# Fitting a nanobody to the helical face of a GntR-type domain

This site poses a problem of mixed chemistry. Its helices present small alanines and a tryptophan among glutamates, arginines and a lysine, so a binder has to cover nonpolar surface while accommodating charges of both signs. The target is an HTH GntR-type domain-containing protein, and the binder is a 122-residue nanobody. All structures and outcomes here are computed, and none has been checked by experiment.

Target sequence: MSIDRTRAMWPQIATAITGRIKDGTYPPGSKIPSVVQLAAEFDVVNSTAQRAMEAVRAEGLTRSEAGMGTFVLTPEERDR

Starting nanobody: QVQLVESGGGLVQPGGSLRLSCAASGFTDDLLAMGWYRQAPGKQRELVARFGILGNTNYADSVKGRFTISGDNAKNTVYLQMNSLKPEDTAVYYCNAALYDESSATGTEDYWGQGTQVTVSS

Numbering runs sequentially along each chain, with no antibody scheme. At the start, the nanobody's CDR1 puts L32 against target W10, E54, A55 and A58, and pairs D30 with target R51. CDR2 hydrogen-bonds to target E59, largely through its backbone, and Y100 in CDR3 lies against target R51 and E54. Each mutant is compared with the parent, meaning the best design so far. Substitutions always refer to the nanobody.

## CDR2 and CDR3 at the edges of the site

With N56F and T106Q, the predicted hold of the binder on the target is about unchanged. In CDR2, F56 keeps the asparagine's backbone hydrogen bond to target E59 and its contacts with E59 and L61, and also reaches T18. In CDR3, Q106 bonds to target R57 through the backbone, as threonine does. Backbone bonds can survive a change of side chain, which may explain the tolerance. Neither substitution is kept.

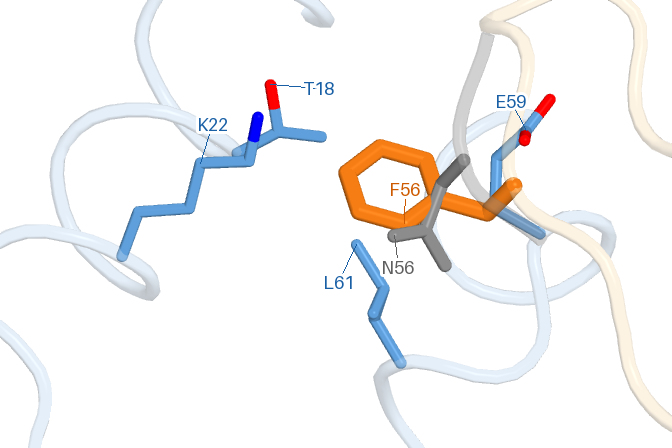
N56F near target T18, K22, E59 and L61, with the old side chain gray, the new one orange and target residues blue. The close-ups each come from a single predicted structure, whose polar contacts are dashed; some don't hold up in repeat predictions, and the text doesn't count them.

In the E102R and T108I mutant, predicted recognition of the target is poorer. Both CDR3 positions are peripheral in the parent, where E102 grazes target S47 and T108 grazes E54 and R57. The mutant has no reliable pose, so we cannot tell whether the charge reversal or the lost hydroxyl is responsible.

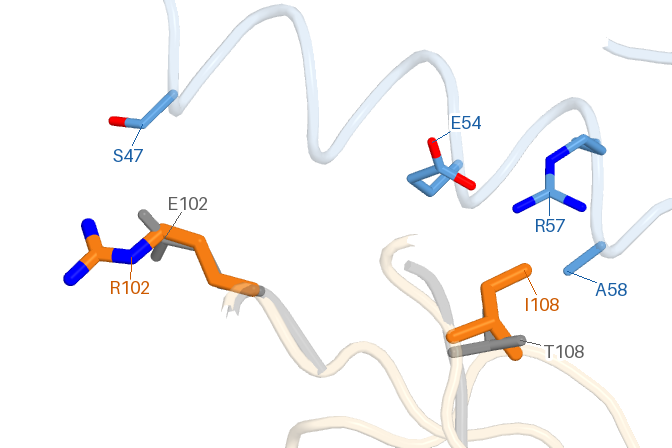
T108I and E102R with target S47, E54, R57 and A58.

## Around target A58

Basically, A33T pushes predicted binding nowhere. This CDR1 alanine touches target A58, and threonine extends the contact to E59. Nanobody R50 also gains a hydrogen bond to the backbone of target A58, while nanobody L54 reaches target A55 and V56. The extra contacts bring no clear benefit, and alanine stays.

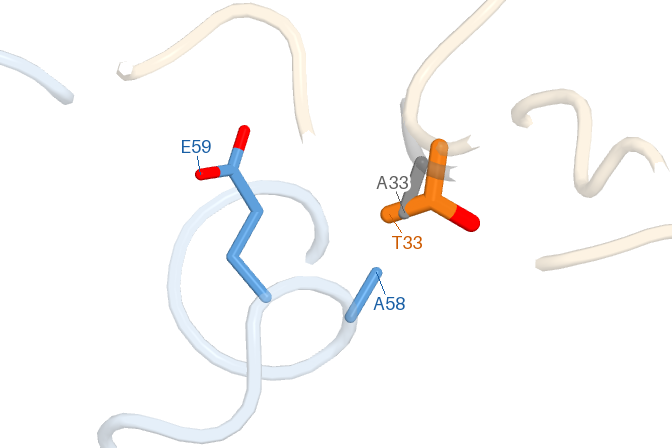
A33T beside target A58 and E59.

With A98L, the modelled hold on the target tightens. The alanine in CDR3 makes no consistent contact, whereas leucine reaches target A58. A small target side chain leaves room for a larger nonpolar partner, and leucine plausibly fills that space. This mutant becomes the parent.

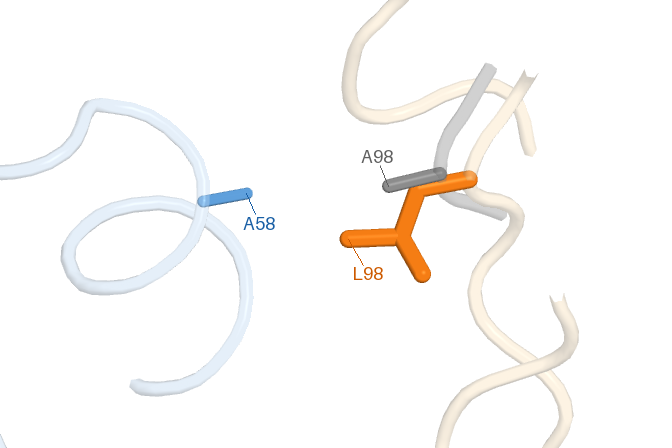
A98L beside target A58.

## Target R51 and the C-terminus

In the D30Q and N58K mutant, predicted recognition is better. Q30 gives up the salt bridge to target R51 and only brushes it, but neighboring nanobody D29 takes the bridge over. In CDR2, N58 bonds to the backbone of target E59, while the longer K58 reaches the backbone of R78 and R80 at the C-terminus. The salt bridge from framework K64 to target D79 disappears.

Lysine is a good donor for exposed backbone oxygens, though the credit cannot be divided between the two changes. Both are carried forward.

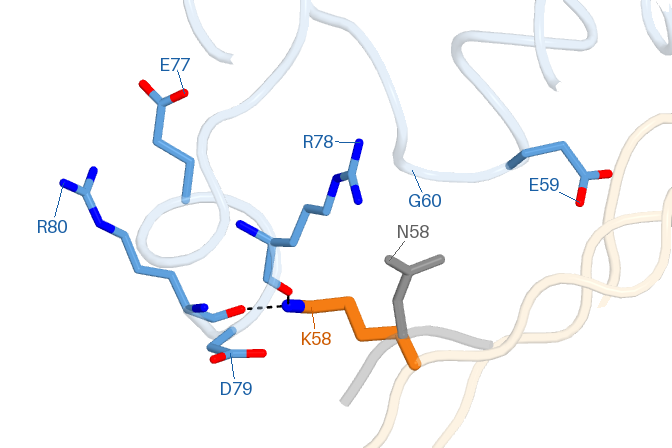
N58K with target E59, G60 and E77 through R80.

## CDR2 around target E59

Basically, N56D with T106N pushes predicted binding far downward. In this parent, N56 hydrogen-bonds to both target K22 and E59. Aspartate forms a salt bridge with K22 and keeps the backbone bond to E59, but it also brings a negative charge close to that glutamate. N106 retains the backbone bond to target R57, so position 56 is the likelier cause.

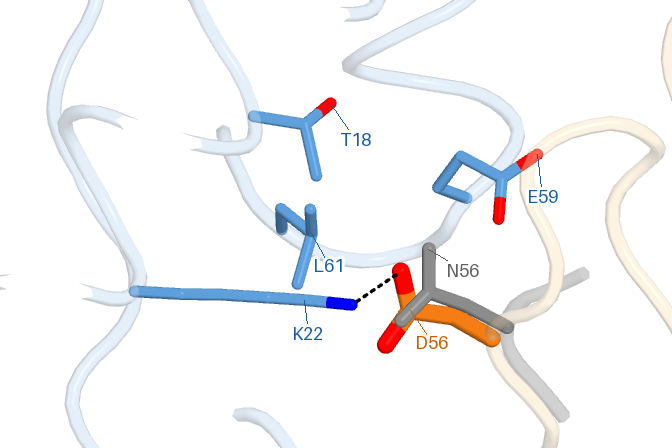
N56D among target T18, K22, E59 and L61.

With G55M, the predicted hold loosens greatly. Methionine preserves the glycine's backbone hydrogen bond to target E59, so the contacts do not explain the loss. Glycine allows backbone angles that other residues adopt poorly, and this loop may need them.

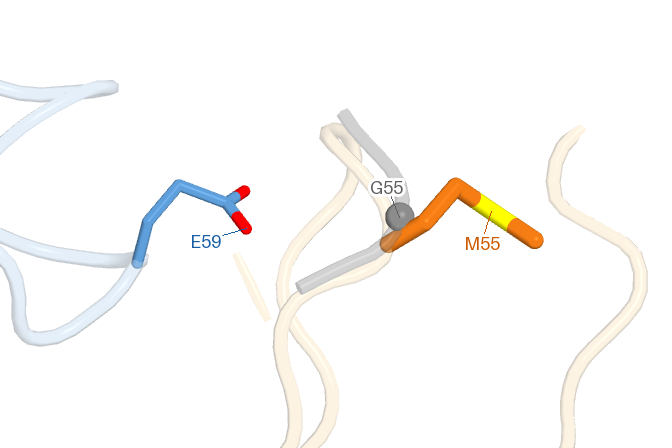
G55M beside target E59.

In the G55I mutant, predicted recognition is far poorer. Where glycine bonds to target E59, the isoleucine version cannot be placed with any confidence. A beta-branched residue restricts the backbone even more than methionine, which fits the idea that the loop depends on glycine's flexibility.

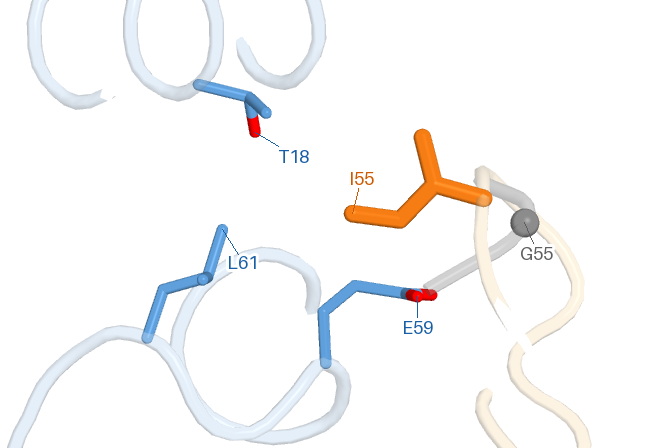
G55I with target T18, E59 and L61.

## The CDR3 aromatic ring

Basically, Y100F leaves predicted binding about where it is. Phenylalanine rests against target R51 and E54 as tyrosine does and adds Q50, while nanobody L32 loses contact with target A58. The ring seems to matter more than the hydroxyl, presumably by covering the aliphatic parts of these long side chains. The parent keeps tyrosine.

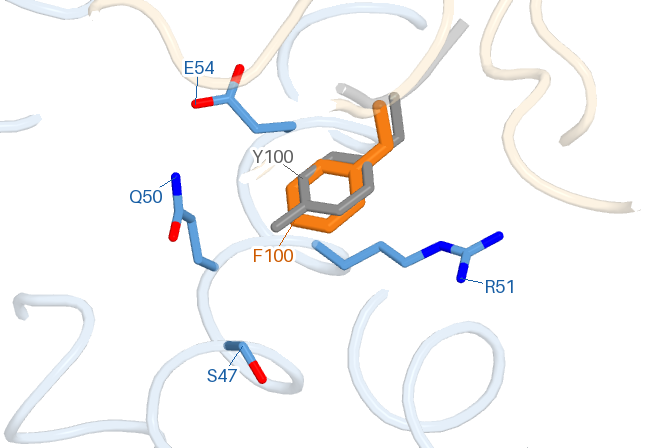
Y100F with target S47, Q50, R51 and E54.

## Between target K22 and E59

With N56D alone, the predicted hold loosens sharply. The salt bridge to target K22 forms again, and again the carboxylate sits near target E59. This substitution is therefore enough for a large loss without T106N. Asparagine can donate a hydrogen bond to glutamate and accept one from lysine, whereas aspartate probably pays more in repulsion than it gains from the bridge.

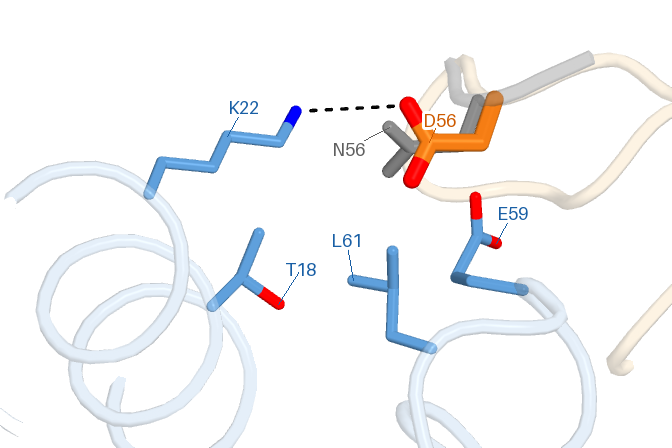
N56D with target K22 and E59, along with T18 and L61.

## The nonpolar patch and the adjoining CDR2 loop

In the L32I mutant, predicted recognition is far poorer. Leucine nestles among target W10, E54, A55 and A58, and its isomer yields no dependable pose. Since the two have the same size and similar hydrophobicity, the patch appears to select for shape. Isoleucine branches closer to the backbone and may not fit.

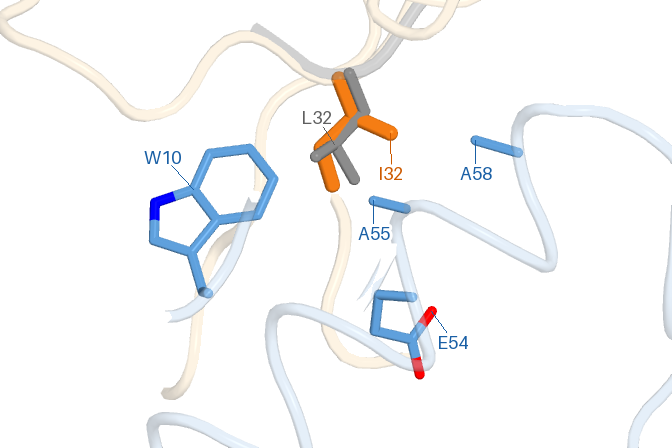
L32I among target W10, E54, A55 and A58.

Basically, L32V with G55R pushes predicted binding steeply downward. No credible pose remains to show either the leucine's contact with the target W10 patch or the glycine's bond to target E59. Valine is shorter and beta-branched, and arginine adds bulk where there was none. Both positions have already proved sensitive, so either could be responsible.

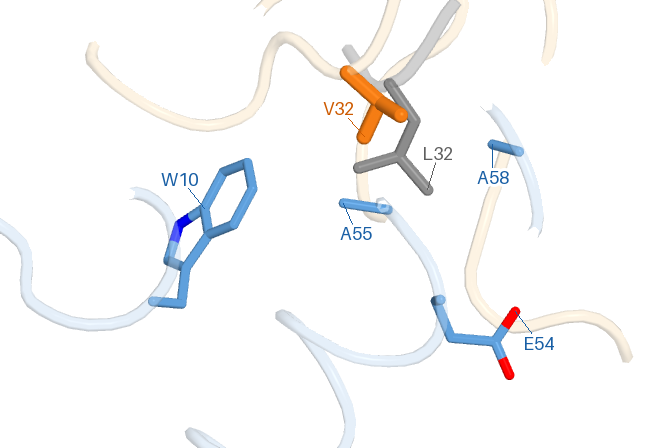
L32V among target W10, E54, A55 and A58.

With G52N, the expected hold on the target loosens drastically. This CDR2 glycine makes only glancing contact with target E59, and the mutant has no trustworthy pose. It sits just before the stretch of backbone that binds E59, so a side chain here may crowd the target or distort the loop.

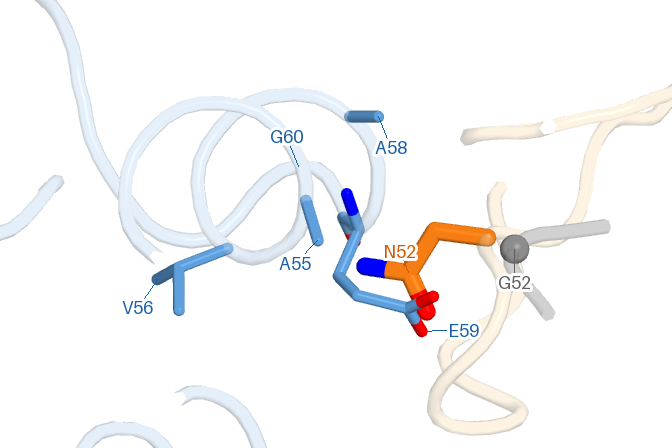
G52N laid onto the parent's pose, with target A55, V56, A58, E59 and G60.

## Polar contacts across the three loops

In the N56I and K58N mutant, predicted recognition is poorer. I56 keeps the backbone bond to target E59 and lies against E59 and L61, but loses the side-chain bonds to K22 and E59. N58 returns to the backbone of target E59, giving up R78 and R80. Either loss could matter, although phenylalanine at 56 is tolerated in the starting background.

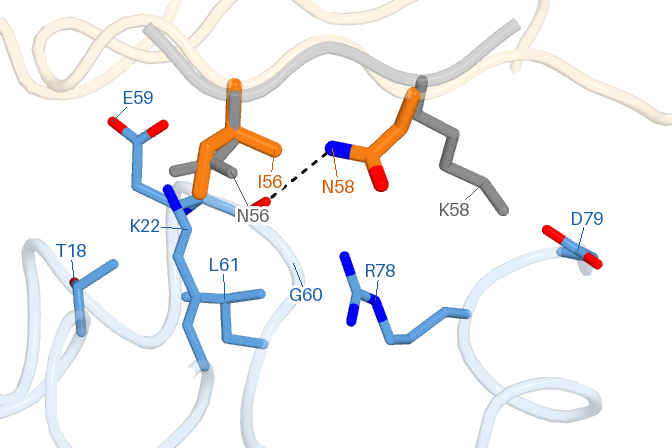
N56I and K58N with target T18, K22, E59, G60, L61, R78 and D79.

Basically, D29H with R50K pushes predicted binding downward. D29 holds target R51 through both a salt bridge and a backbone hydrogen bond, while histidine makes no lasting contact. Nanobody position 50 only skims target A58 as either arginine or lysine, and Y100 picks up target Q50. The missing acid is the more obvious suspect, but this pair does not isolate it.

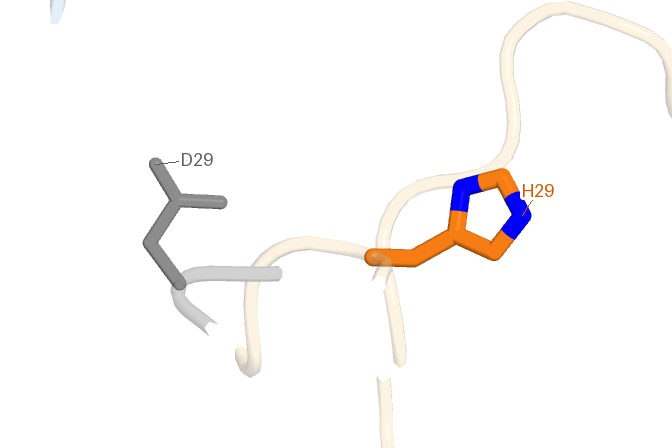
D29H with the old binder laid onto the new pose, where no target residue is close enough to draw.

With K58N and G107R, the predicted hold is about unchanged. N58 loses the lysine's bonds to the target's C-terminus and merely brushes target E59, G60 and R78, while nanobody I53 loses target W10. In CDR3, G107 hardly reaches target E54, but arginine lies along both Q50 and E54. A gain at 107 may be offsetting a loss at 58. The parent stays.

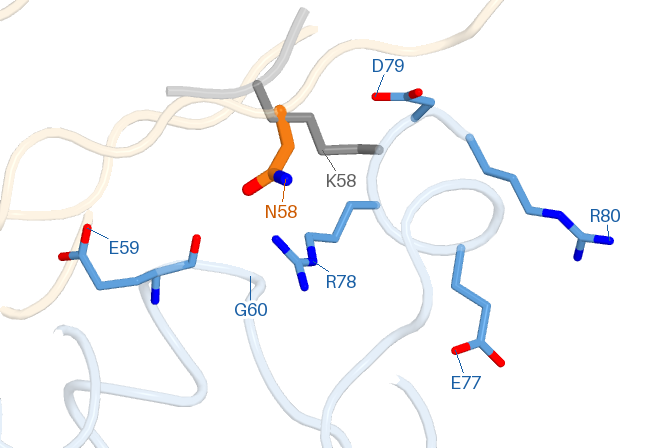
K58N with target E59, G60 and E77 through R80.

## CDR2 against target A14

In the L54Y mutant, predicted recognition is poorer. Tyrosine keeps the leucine's contacts with target A14 and E59, including the backbone bond to E59, and adds a hydrogen bond to the backbone of P11. The contacts alone do not account for the decline, though the larger, rigid ring may fit less comfortably.

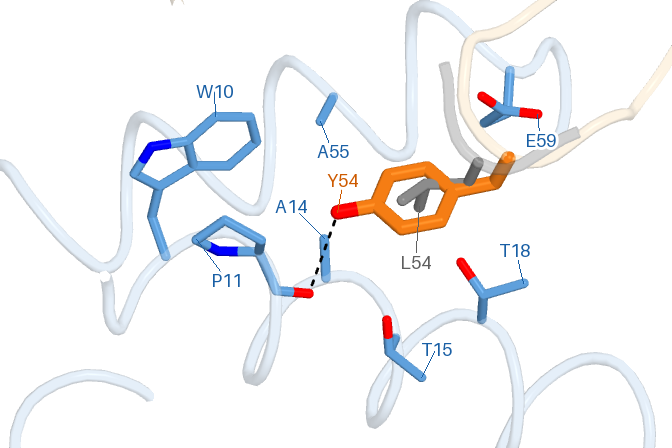
L54Y with target W10, P11, A14, T15, T18, A55 and E59.

## Charges along the target's Q50 to E54 stretch

Basically, D29K pushes predicted binding far downward. The salt bridge and backbone bond to target R51 both vanish, and lysine finds no steady partner. Nanobody L32 loses target W10 and nanobody L54 loses target A14, although Q30 gains W10 and Y100 gains Q50. As with histidine, the R51 anchor is gone, and a positive charge probably adds repulsion that shifts the whole interface.

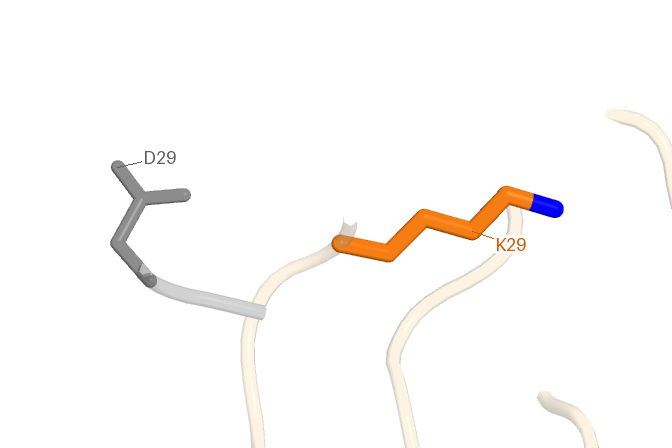
D29K with the old binder laid onto the new pose, where no target residue lies near enough to show.

With G107K, the predicted hold on the target tightens. Glycine scarcely meets target E54, whereas lysine stretches along Q50 and E54, like the arginine tried here. No salt bridge appears, so the gain may come from added surface contact and a positive charge in the vicinity of the glutamate. This substitution is kept.

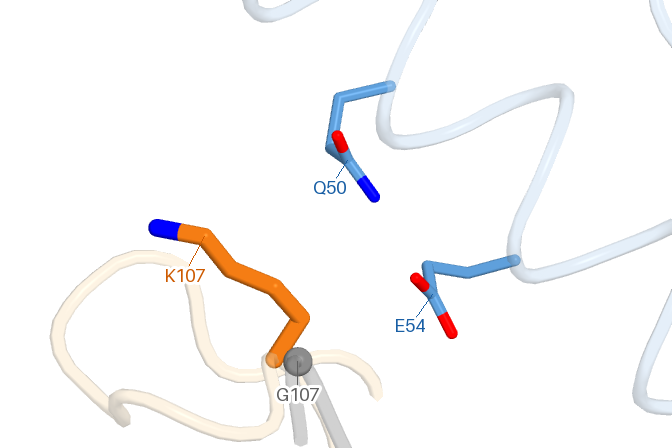
G107K beside target Q50 and E54.

## What this target wants from a binder

The best design overall carries D30Q, N58K, A98L and G107K. It is predicted to bind far better than the start, with moderate confidence in the modelled interface.

Final nanobody: QVQLVESGGGLVQPGGSLRLSCAASGFTDQLLAMGWYRQAPGKQRELVARFGILGNTKYADSVKGRFTISGDNAKNTVYLQMNSLKPEDTAVYYCNALLYDESSATKTEDYWGQGTQVTVSS

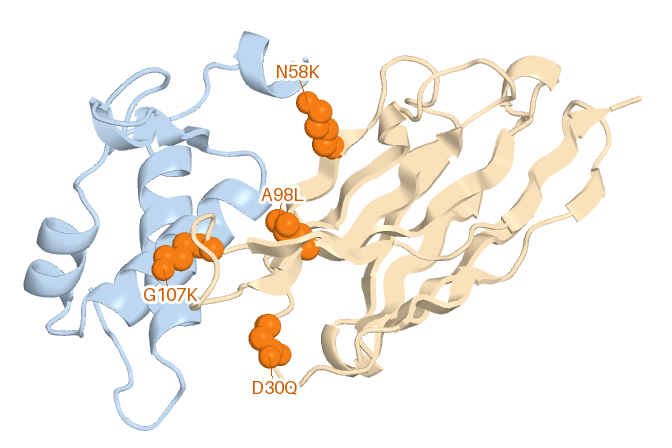
The final complex, with the target pale blue, the binder pale orange and the side chains that differ from the start as orange spheres.

The predictions favor leucine at nanobody position 32 for the target's W10 patch, an acid at 29 for target R51, and a CDR2 backbone that wraps target E59. That loop does best with glycines at 52 and 55, leucine at 54, and a neutral residue such as asparagine at 56.

Around this core, they favor leucine at 98 against target A58, an aromatic ring at 100 over target R51 and E54, and lysine at 107 along target Q50 and E54. Lysine at 58, reaching the target's C-terminal backbone, also looks useful, though it is never tested alone.

They disfavor beta-branching at 32, side chains on those CDR2 glycines, tyrosine at 54, a positive charge facing target R51, and an acid beside target E59, even one that makes a salt bridge of its own.